Researcher: The target is an acyl carrier protein from Chloroflexota, possibly just one domain of it, and the binder is a 69-residue minibinder.

Target sequence: MKRADLRRIVADVLEIDPELLQSGTDLTQIETFNSVAVLTLMIELDMQAGVKMLPEEASKLRLYGDIERVVERHGFELSD

Starting design: SSNSSEEERFRRQVRRLVRRLVRAVKNGEDPMEILEQAEAEADDGDDQFKQFVATVKRVYKRVEEFLAQ

Computed backbone of the complex, before any changes:
């Protein structure tokens, strides 16, 4: 899985510029980061990338890097 | 590709649900009402989509509780 593809998926859900997403970016400070955005992200990661985020993982997202770790925990390599 | 029509139906139902939820937030409507409507509208024989909606409802509630802290 390409890092740019993950960044695009997340940025599209949050309606922001993908260049704003770095591993340390605090998603909870983004105004569009709400419960529906988390649901949409969980759904889009499954539908677009086959990453089946667990409900407990979705409910604990804070940093963009948390999403990267979920992807890797599910056996997908992030590459440039 | 076996079951491709079932997979296509499920994907359509999921995409429709996502659009309804996004629209609800933008219109100031309650996403939980949308989820309950989708659950009630699902055919009795459509267990995969019903299970999916039930999962989405649980995630929604947990995320809401987390963000309210």
């Amino acid at each position: 899985m390409k890092r740019a593809d993950l960044r695009r998926i997340v940025a599209d859900v949050l309606e922001i510029d993908p260049e704003l997403l770095q591993s340390g970016t605090d998603l909870t400070q983004i105004e569009t980061f709400n419960s529906v955005a988390v649901l949409t992200l969980m759904i889009e990661l499954d539908m677009q990338a086959g990453v089946k985020m667990l409900p407990e993982e979705a409910s604990k997202l804070r940093l963009y890097g948390d999403i990267e770790r979920v992807v890797e925990r599910h056996g997908f390599e992030l590459s440039d | 590709s076996s079951n491709s029509s079932e997979e296509e139906r499920f994907r359509r139902q999921v995409r429709r649900l996502v659009r309804r939820l996004v629209r609800a937030v933008k219109n100031g409507e309650d996403p939980m009402e949308i989820l309950e409507q989708a659950e009630a509208e699902a055919d009795d024989g459509d267990d995969q989509f019903k299970q999916f909606v039930a999962t989405v409802k649980r995630v929604y509630k947990r995320v809401e509780e987390f963000l309210a802290q």

How does this design sit?

Modeller: The structures and binding outcomes here are computational estimates, and none has been measured. Mainly helices 1 and 3 of the binder meet a largely helical face of the target. From helix 1, Arg11, Val18 and Val25 rest on the target's Met47, Ile43 and Val36 respectively, while Lys26 forms a salt bridge with its Glu15. From helix 3, Val56, Val59 and Tyr60 gather around the target's Leu39, and Glu64 hydrogen-bonds to its Ser35. This design is our first reference for comparing mutants.

Researcher: What does Val22 to Ile do in the binder's helix 1?

Modeller: Predicted binding is about the same. Valine only grazes the target's Val36 and Thr40, and the longer isoleucine grazes just Val36. The binder's Lys26 also loses its salt bridge, with no evident net cost.

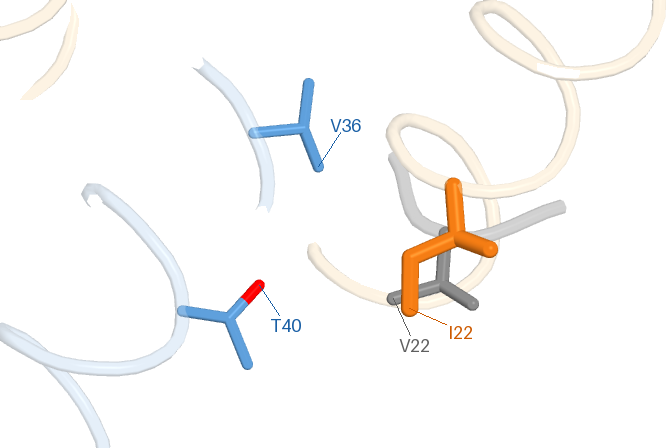
Val22 to Ile near the target's Val36 and Thr40, with the old side chain gray, the new one orange and target residues blue. Dashes in these pictures mark polar contacts in a single prediction; a bond that most other predictions lack is treated as absent in the text.

Researcher: And Phe66 to Ala, in helix 3?

Modeller: That is predicted to stabilize the complex, so it becomes the reference. The ring barely reaches the target's Ser59 and Leu61, and alanine keeps a light touch on Ser59. Elsewhere, the binder's Arg11 gains a hydrogen bond to the backbone of the target's Met47. Removing a bulky, little-used ring may let the binder settle better.

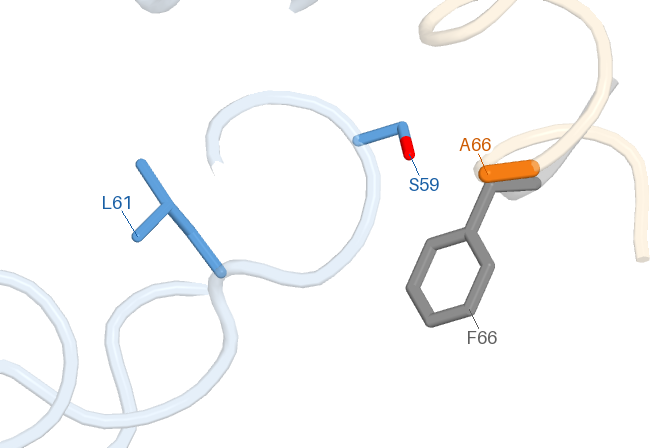
Phe66 to Ala, with the target's Ser59 and Leu61.

Researcher: What about Val25 to Asp, in helix 1?

Modeller: Predicted binding is much stronger, and this replacement is carried forward too. Aspartate keeps valine's contact with the target's Val36 and adds a hydrogen bond to Asn34, a loop residue beside the hydrophobic patch. A carboxylate can accept a hydrogen bond where valine's side chain cannot, which probably helps at this polar edge. The binder's Val56 also gains contact with the target's Ile43.

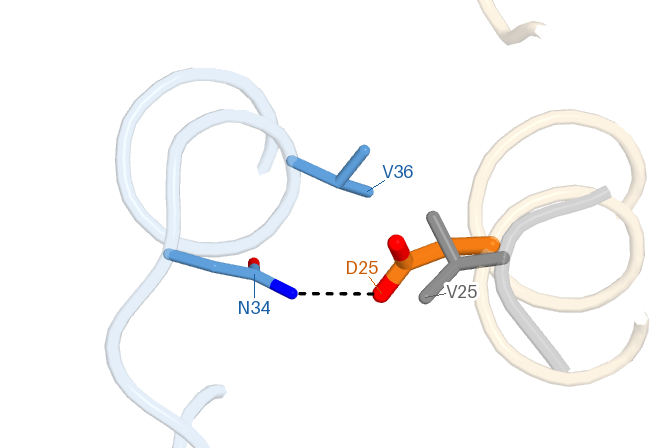
Val25 to Asp, with the target's Asn34 and Val36.

Researcher: How do Val56 to Ile and Glu64 to Val fare together in helix 3?

Modeller: The predicted effect is neutral, so neither is kept. Isoleucine adds the target's Met42 to the existing contacts with Leu39 and Ile43. Valine at 64 loses glutamate's hydrogen bond to the target's Ser35 and hardly reaches it. A gain may offset a loss, or both may matter little.

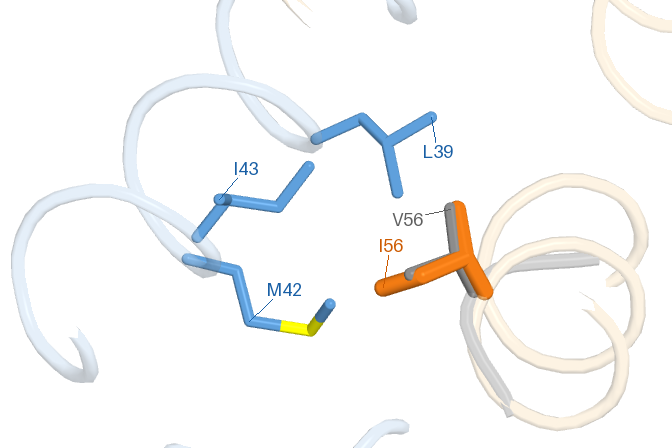
Val56 to Ile, with the target's Leu39, Met42 and Ile43.

Researcher: Suppose Leu21 to Ser in helix 1 comes with Phe52 to Glu in helix 3.

Modeller: That mutant is far less likely to bind, by the model. Leu21 lightly touches the target's Val36, Leu39 and Ile43, while serine brushes only Val36. Phe52 lies against Ile43, but glutamate finds no steady partner. Helix 1 gains some contacts, yet its Phe10, Arg11 and Val14 lose interactions with the target's Met47. Two hydrophobic side chains turn polar at once, so the blame cannot be divided.

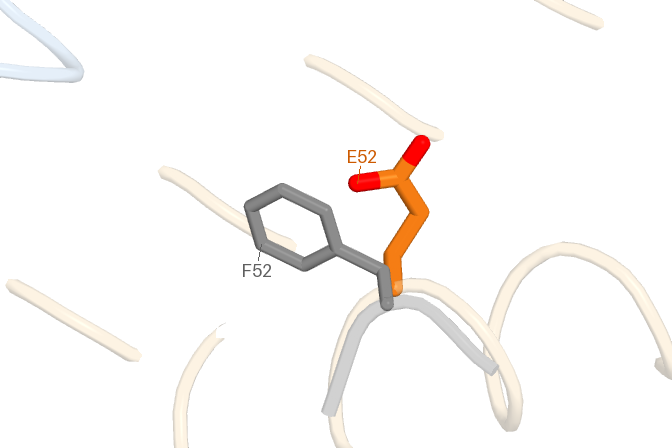
Phe52 to Glu, with the old binder laid onto the new pose and no target residue near enough to draw.

Researcher: What happens with Arg62 to Lys and Val63 to Asp, both in helix 3?

Modeller: The pair is predicted to destabilize the complex greatly. In the reference, Arg62 rests on the target's Pro55 and Ser59, and Val63 nestles against Ser35, Val38 and Ala58. The mutant has no reliable placement, so its contacts are unknown. Burying a charge in valine's place could be costly, though the lysine may contribute too.

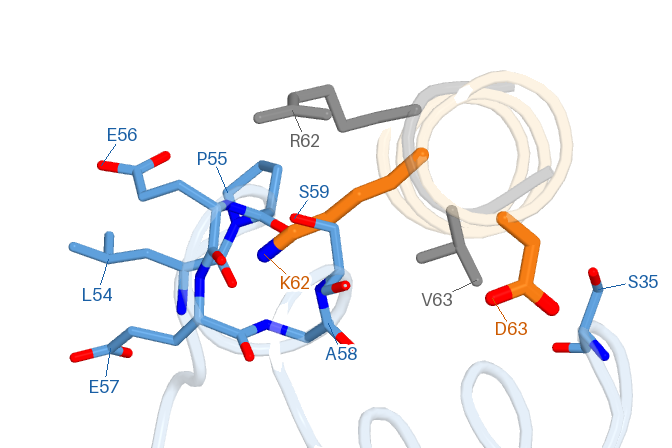
Val63 to Asp and Arg62 to Lys, laid onto the earlier design's pose, with the target's Ser35 and Leu54 through Ser59.

Researcher: And Leu21 to Lys by itself?

Modeller: The predicted effect is strongly negative, and again no convincing binding arrangement emerges. Leucine's slight contacts with the target's Val36, Leu39 and Ile43 hardly explain so large a loss. It may help hold the binder's helices together next to that hydrophobic patch, a job poorly suited to lysine or serine.

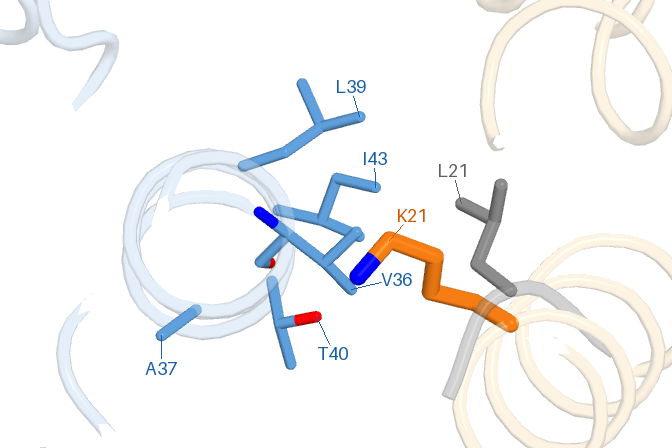
Leu21 to Lys, laid onto the earlier design's pose, with the target's Val36, Ala37, Leu39, Thr40 and Ile43.

Researcher: What of Lys26 to Leu in helix 1, with Tyr60 to Met in helix 3?

Modeller: Predicted binding is much weaker. Leucine cannot form the salt bridge with the target's Glu15 and has no lasting contact. Methionine keeps tyrosine's contact with the target's Leu39 but loses Ser35, and the binder's Ala66 comes off the target's Ser59. The salt bridge also disappears in the Val22 mutant without harm, so its loss may not be the whole explanation.

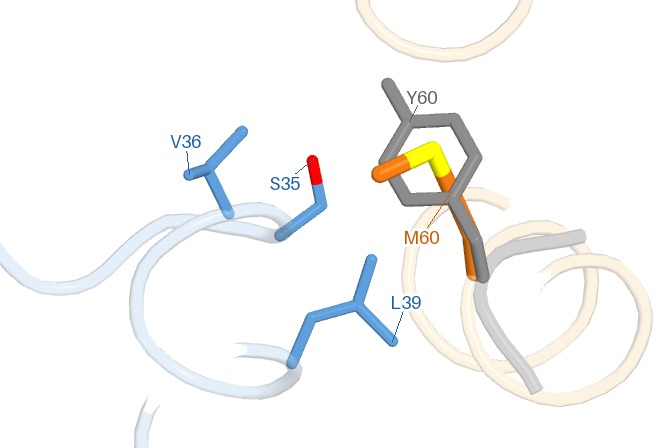
Tyr60 to Met, with the target's Ser35, Val36 and Leu39.

Researcher: How does Tyr60 to Lys do alone?

Modeller: By the model, it is much less likely to bind. Lysine still meets the target's Leu39 but not Ser35. Although the binder's Leu67 gains the target's Phe33, Phe10 and Arg11 lose interactions with the target's Met47, and Val56 leaves Ile43. A charge beside hydrophobic Leu39 may unsettle the wider interface.

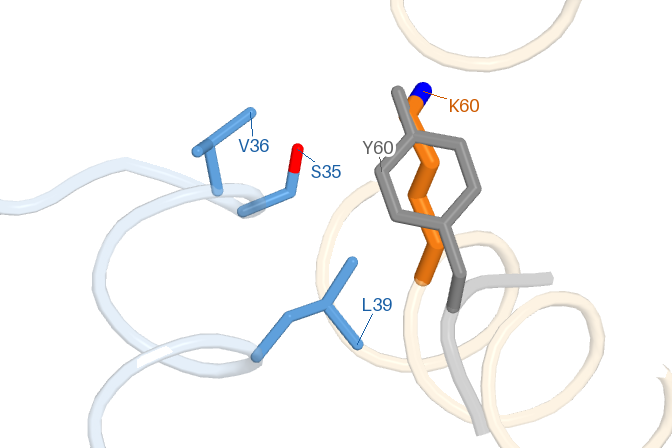
Tyr60 to Lys, with the target's Ser35, Val36 and Leu39.

Researcher: And Tyr60 to Leu?

Modeller: Predicted binding hardly changes, and the reference stands. Leucine also holds the target's Leu39 and gives up Ser35, while the binder's Glu64 loses its hydrogen bond to that serine. Neither the ring nor those Ser35 contacts seem essential, then. Branched, nonpolar leucine may simply fit better than charged lysine, and possibly better than flexible methionine.

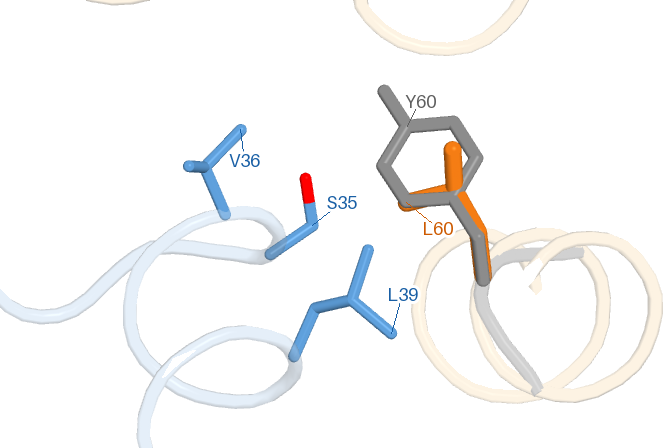
Tyr60 to Leu, with the target's Ser35, Val36 and Leu39.

Researcher: What does Asn27 to Arg do in helix 1?

Modeller: The predicted effect is negligible, and it is not kept. Neither side chain makes steady contact with the target, so the added charge has no apparent partner.

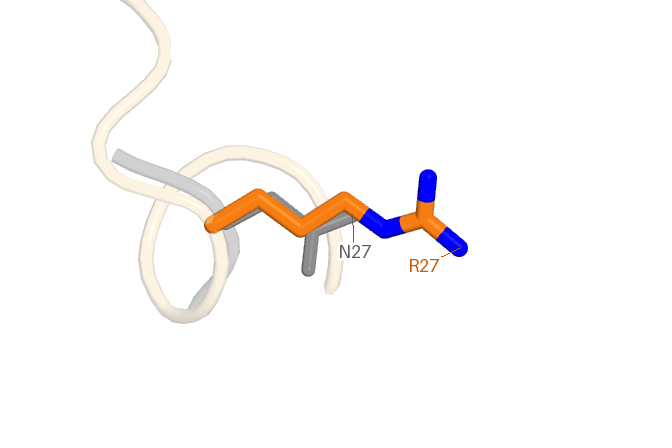
Asn27 to Arg, with no target residue near enough to draw.

Researcher: How about Phe52 to Lys with Ala66 to Glu, in helix 3?

Modeller: This mutant is about as likely to bind as the reference, by the model, so nothing is carried forward. Lysine trades the ring's contact with the target's Ile43 for a salt bridge to Asp46. Glutamate rests on the target's Ser59 as alanine does, and the binder's Val56 gains the target's Met42. The charge pair may compensate for lost packing. A nearby aspartate would also suit lysine better than the glutamate placed at 52 earlier.

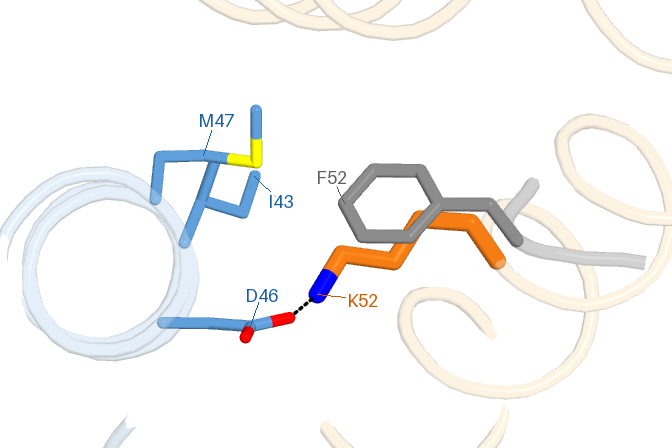
Phe52 to Lys, with the target's Ile43, Asp46 and Met47.

Researcher: What if Val59 to Ala accompanies Tyr60 to Leu in helix 3?

Modeller: The predicted effect is positive, and both enter the reference. Alanine gives up valine's contact with the target's Leu39 but keeps Met42 and Pro55. Leu60 stays on Leu39, again without the Ser35 contact or Glu64's hydrogen bond. The binder's Thr55 now meets the target's Pro55, and its Val56 reaches Met42, suggesting that a smaller side chain lets the helix sit closer. Since Tyr60 to Leu alone is neutral, alanine appears to make the difference, though it may need leucine beside it.

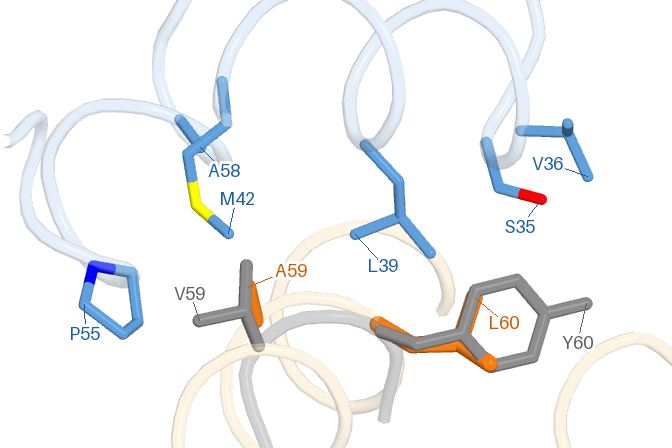
Val59 to Ala and Tyr60 to Leu, with the target's Ser35, Val36, Leu39, Met42, Pro55 and Ala58.

Researcher: Back in helix 1, what about Leu21 to Ala?

Modeller: It is predicted to destabilize the complex severely. Leucine now brushes the target's Val36 and Ile43, and alanine only Val36. The binder's Leu60 gains the target's Ser35, but Thr55 and Val56 lose their new contacts with the target's Pro55 and Met42. Alanine is nonpolar, so size seems to matter too, consistent with Leu21 supporting the helices that form the binding face.

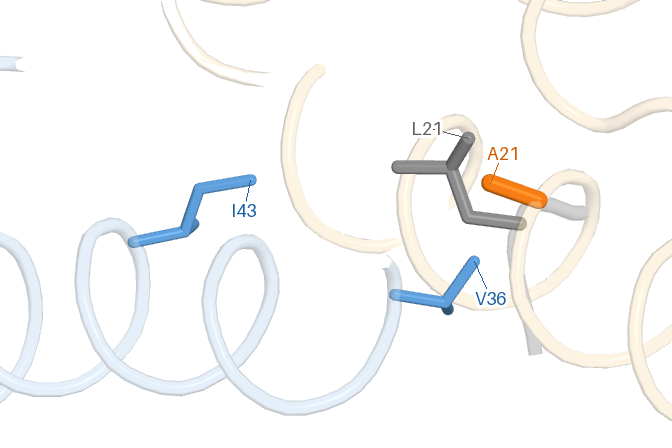
Leu21 to Ala, with the target's Val36 and Ile43.

Researcher: And Asp43 to Lys, in a loop of the binder?

Modeller: Predicted binding stays level, leaving the reference as it is. Neither residue engages the target steadily, which probably explains why reversing the charge matters so little.

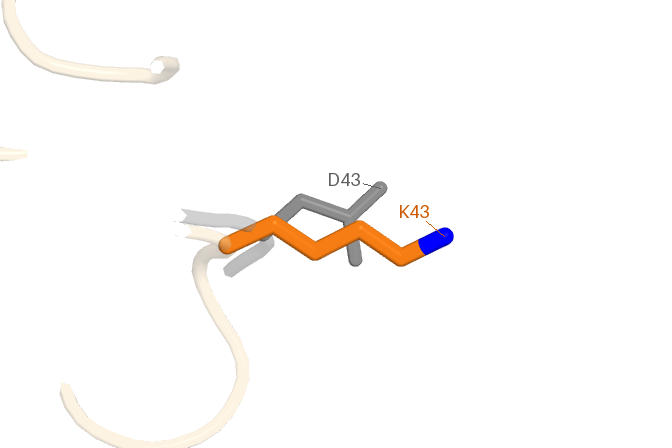
The binder's Asp43 to Lys, with no target residue near enough to draw.

Researcher: What about Gln69 to Asn, at the binder's C-terminus?

Modeller: The model sees no real difference, and glutamine stays. This shortens a polar side chain that has no consistent target contact in either form.

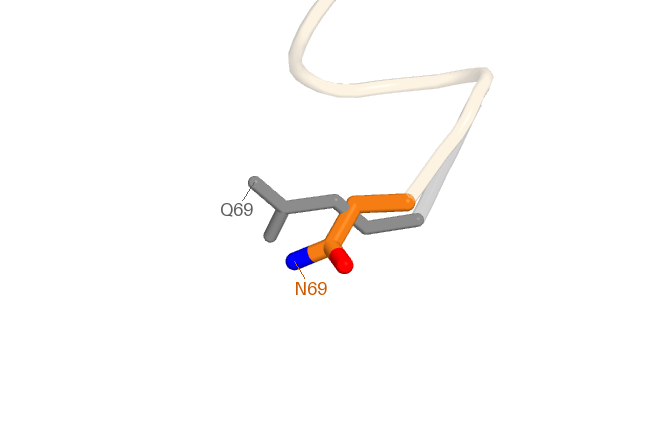
Gln69 to Asn, with no target residue near enough to draw.

Researcher: How do Val63 to Leu and Leu67 to Tyr fare in helix 3?

Modeller: Their predicted effect is neutral, so they are not adopted. Leu63 adds the target's Leu39 to valine's contacts with Ser35, Val38, Ala58 and Ser59. Position 67 leaves the target's Asn34 and Ser35, and tyrosine instead lies against Phe33, Val38, Ala58 and Ser59, hydrogen-bonding to the backbone of Ala58, Ser59 and Leu61. The binder's Leu60 gains the target's Ser35, but Thr55 loses the target's Pro55 and Val56 its Met42. Extra bulk at one end of the helix may cost closeness further along.

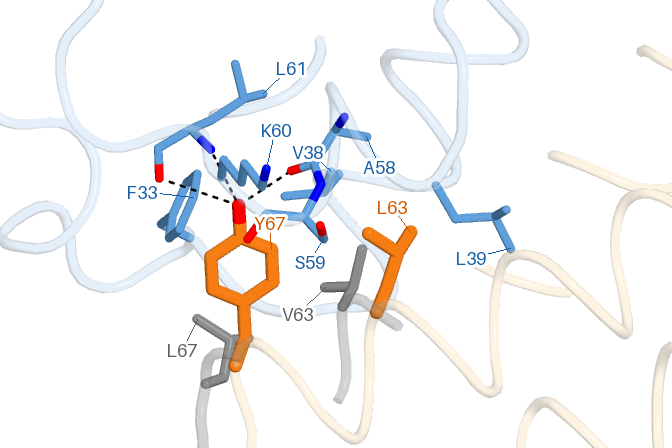
Val63 to Leu and Leu67 to Tyr, with the target's Phe33, Val38, Leu39, Ala58, Ser59, Lys60 and Leu61.

Researcher: Which design is best overall?

Modeller: The one combining Phe66 to Ala, Val25 to Asp, Val59 to Ala and Tyr60 to Leu. Its predicted binding is far stronger than the starting design's, and its interface is modelled with confidence.

Final design: SSNSSEEERFRRQVRRLVRRLVRADKNGEDPMEILEQAEAEADDGDDQFKQFVATVKRALKRVEEALAQ

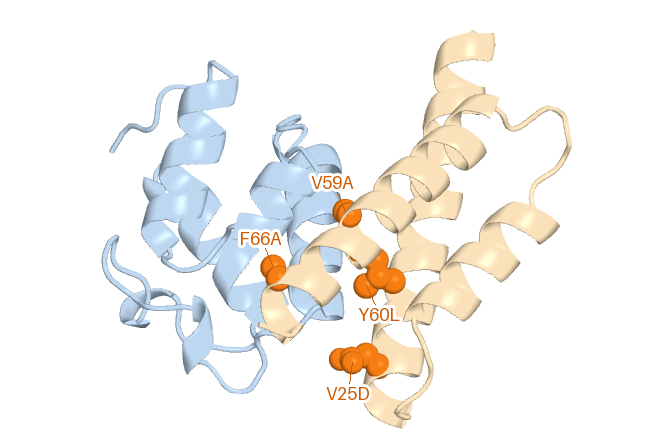
The whole final complex, with the target pale blue, the binder pale orange and side chains that differ from the start as orange spheres.

Researcher: So what does this target want from a binder?

Modeller: The predictions favor nonpolar cover for its Leu39, Met42 and Ile43, supplied by the binder's Val18, Phe52, Val56 and Leu60, while Phe10, Arg11 and Val14 meet the target's Met47. At the edge, they favor an aspartate at binder position 25 to hydrogen-bond with the target's Asn34. Small side chains are preferred at binder position 59, alongside Leu60, and at 66, although glutamate there is tolerated together with Lys52. Position 63 accommodates valine or, with Tyr67, leucine.

They favor keeping Leu21 despite its slight target contact. Avoid shrinking or charging it, and avoid lysine at 60. Be wary of aspartate at 63, glutamate at 52, and methionine at 60 with leucine at 26, though each is seen only in a double mutant. Replacements away from the interface offer no predicted gain here, and extra contacts alone do not guarantee one.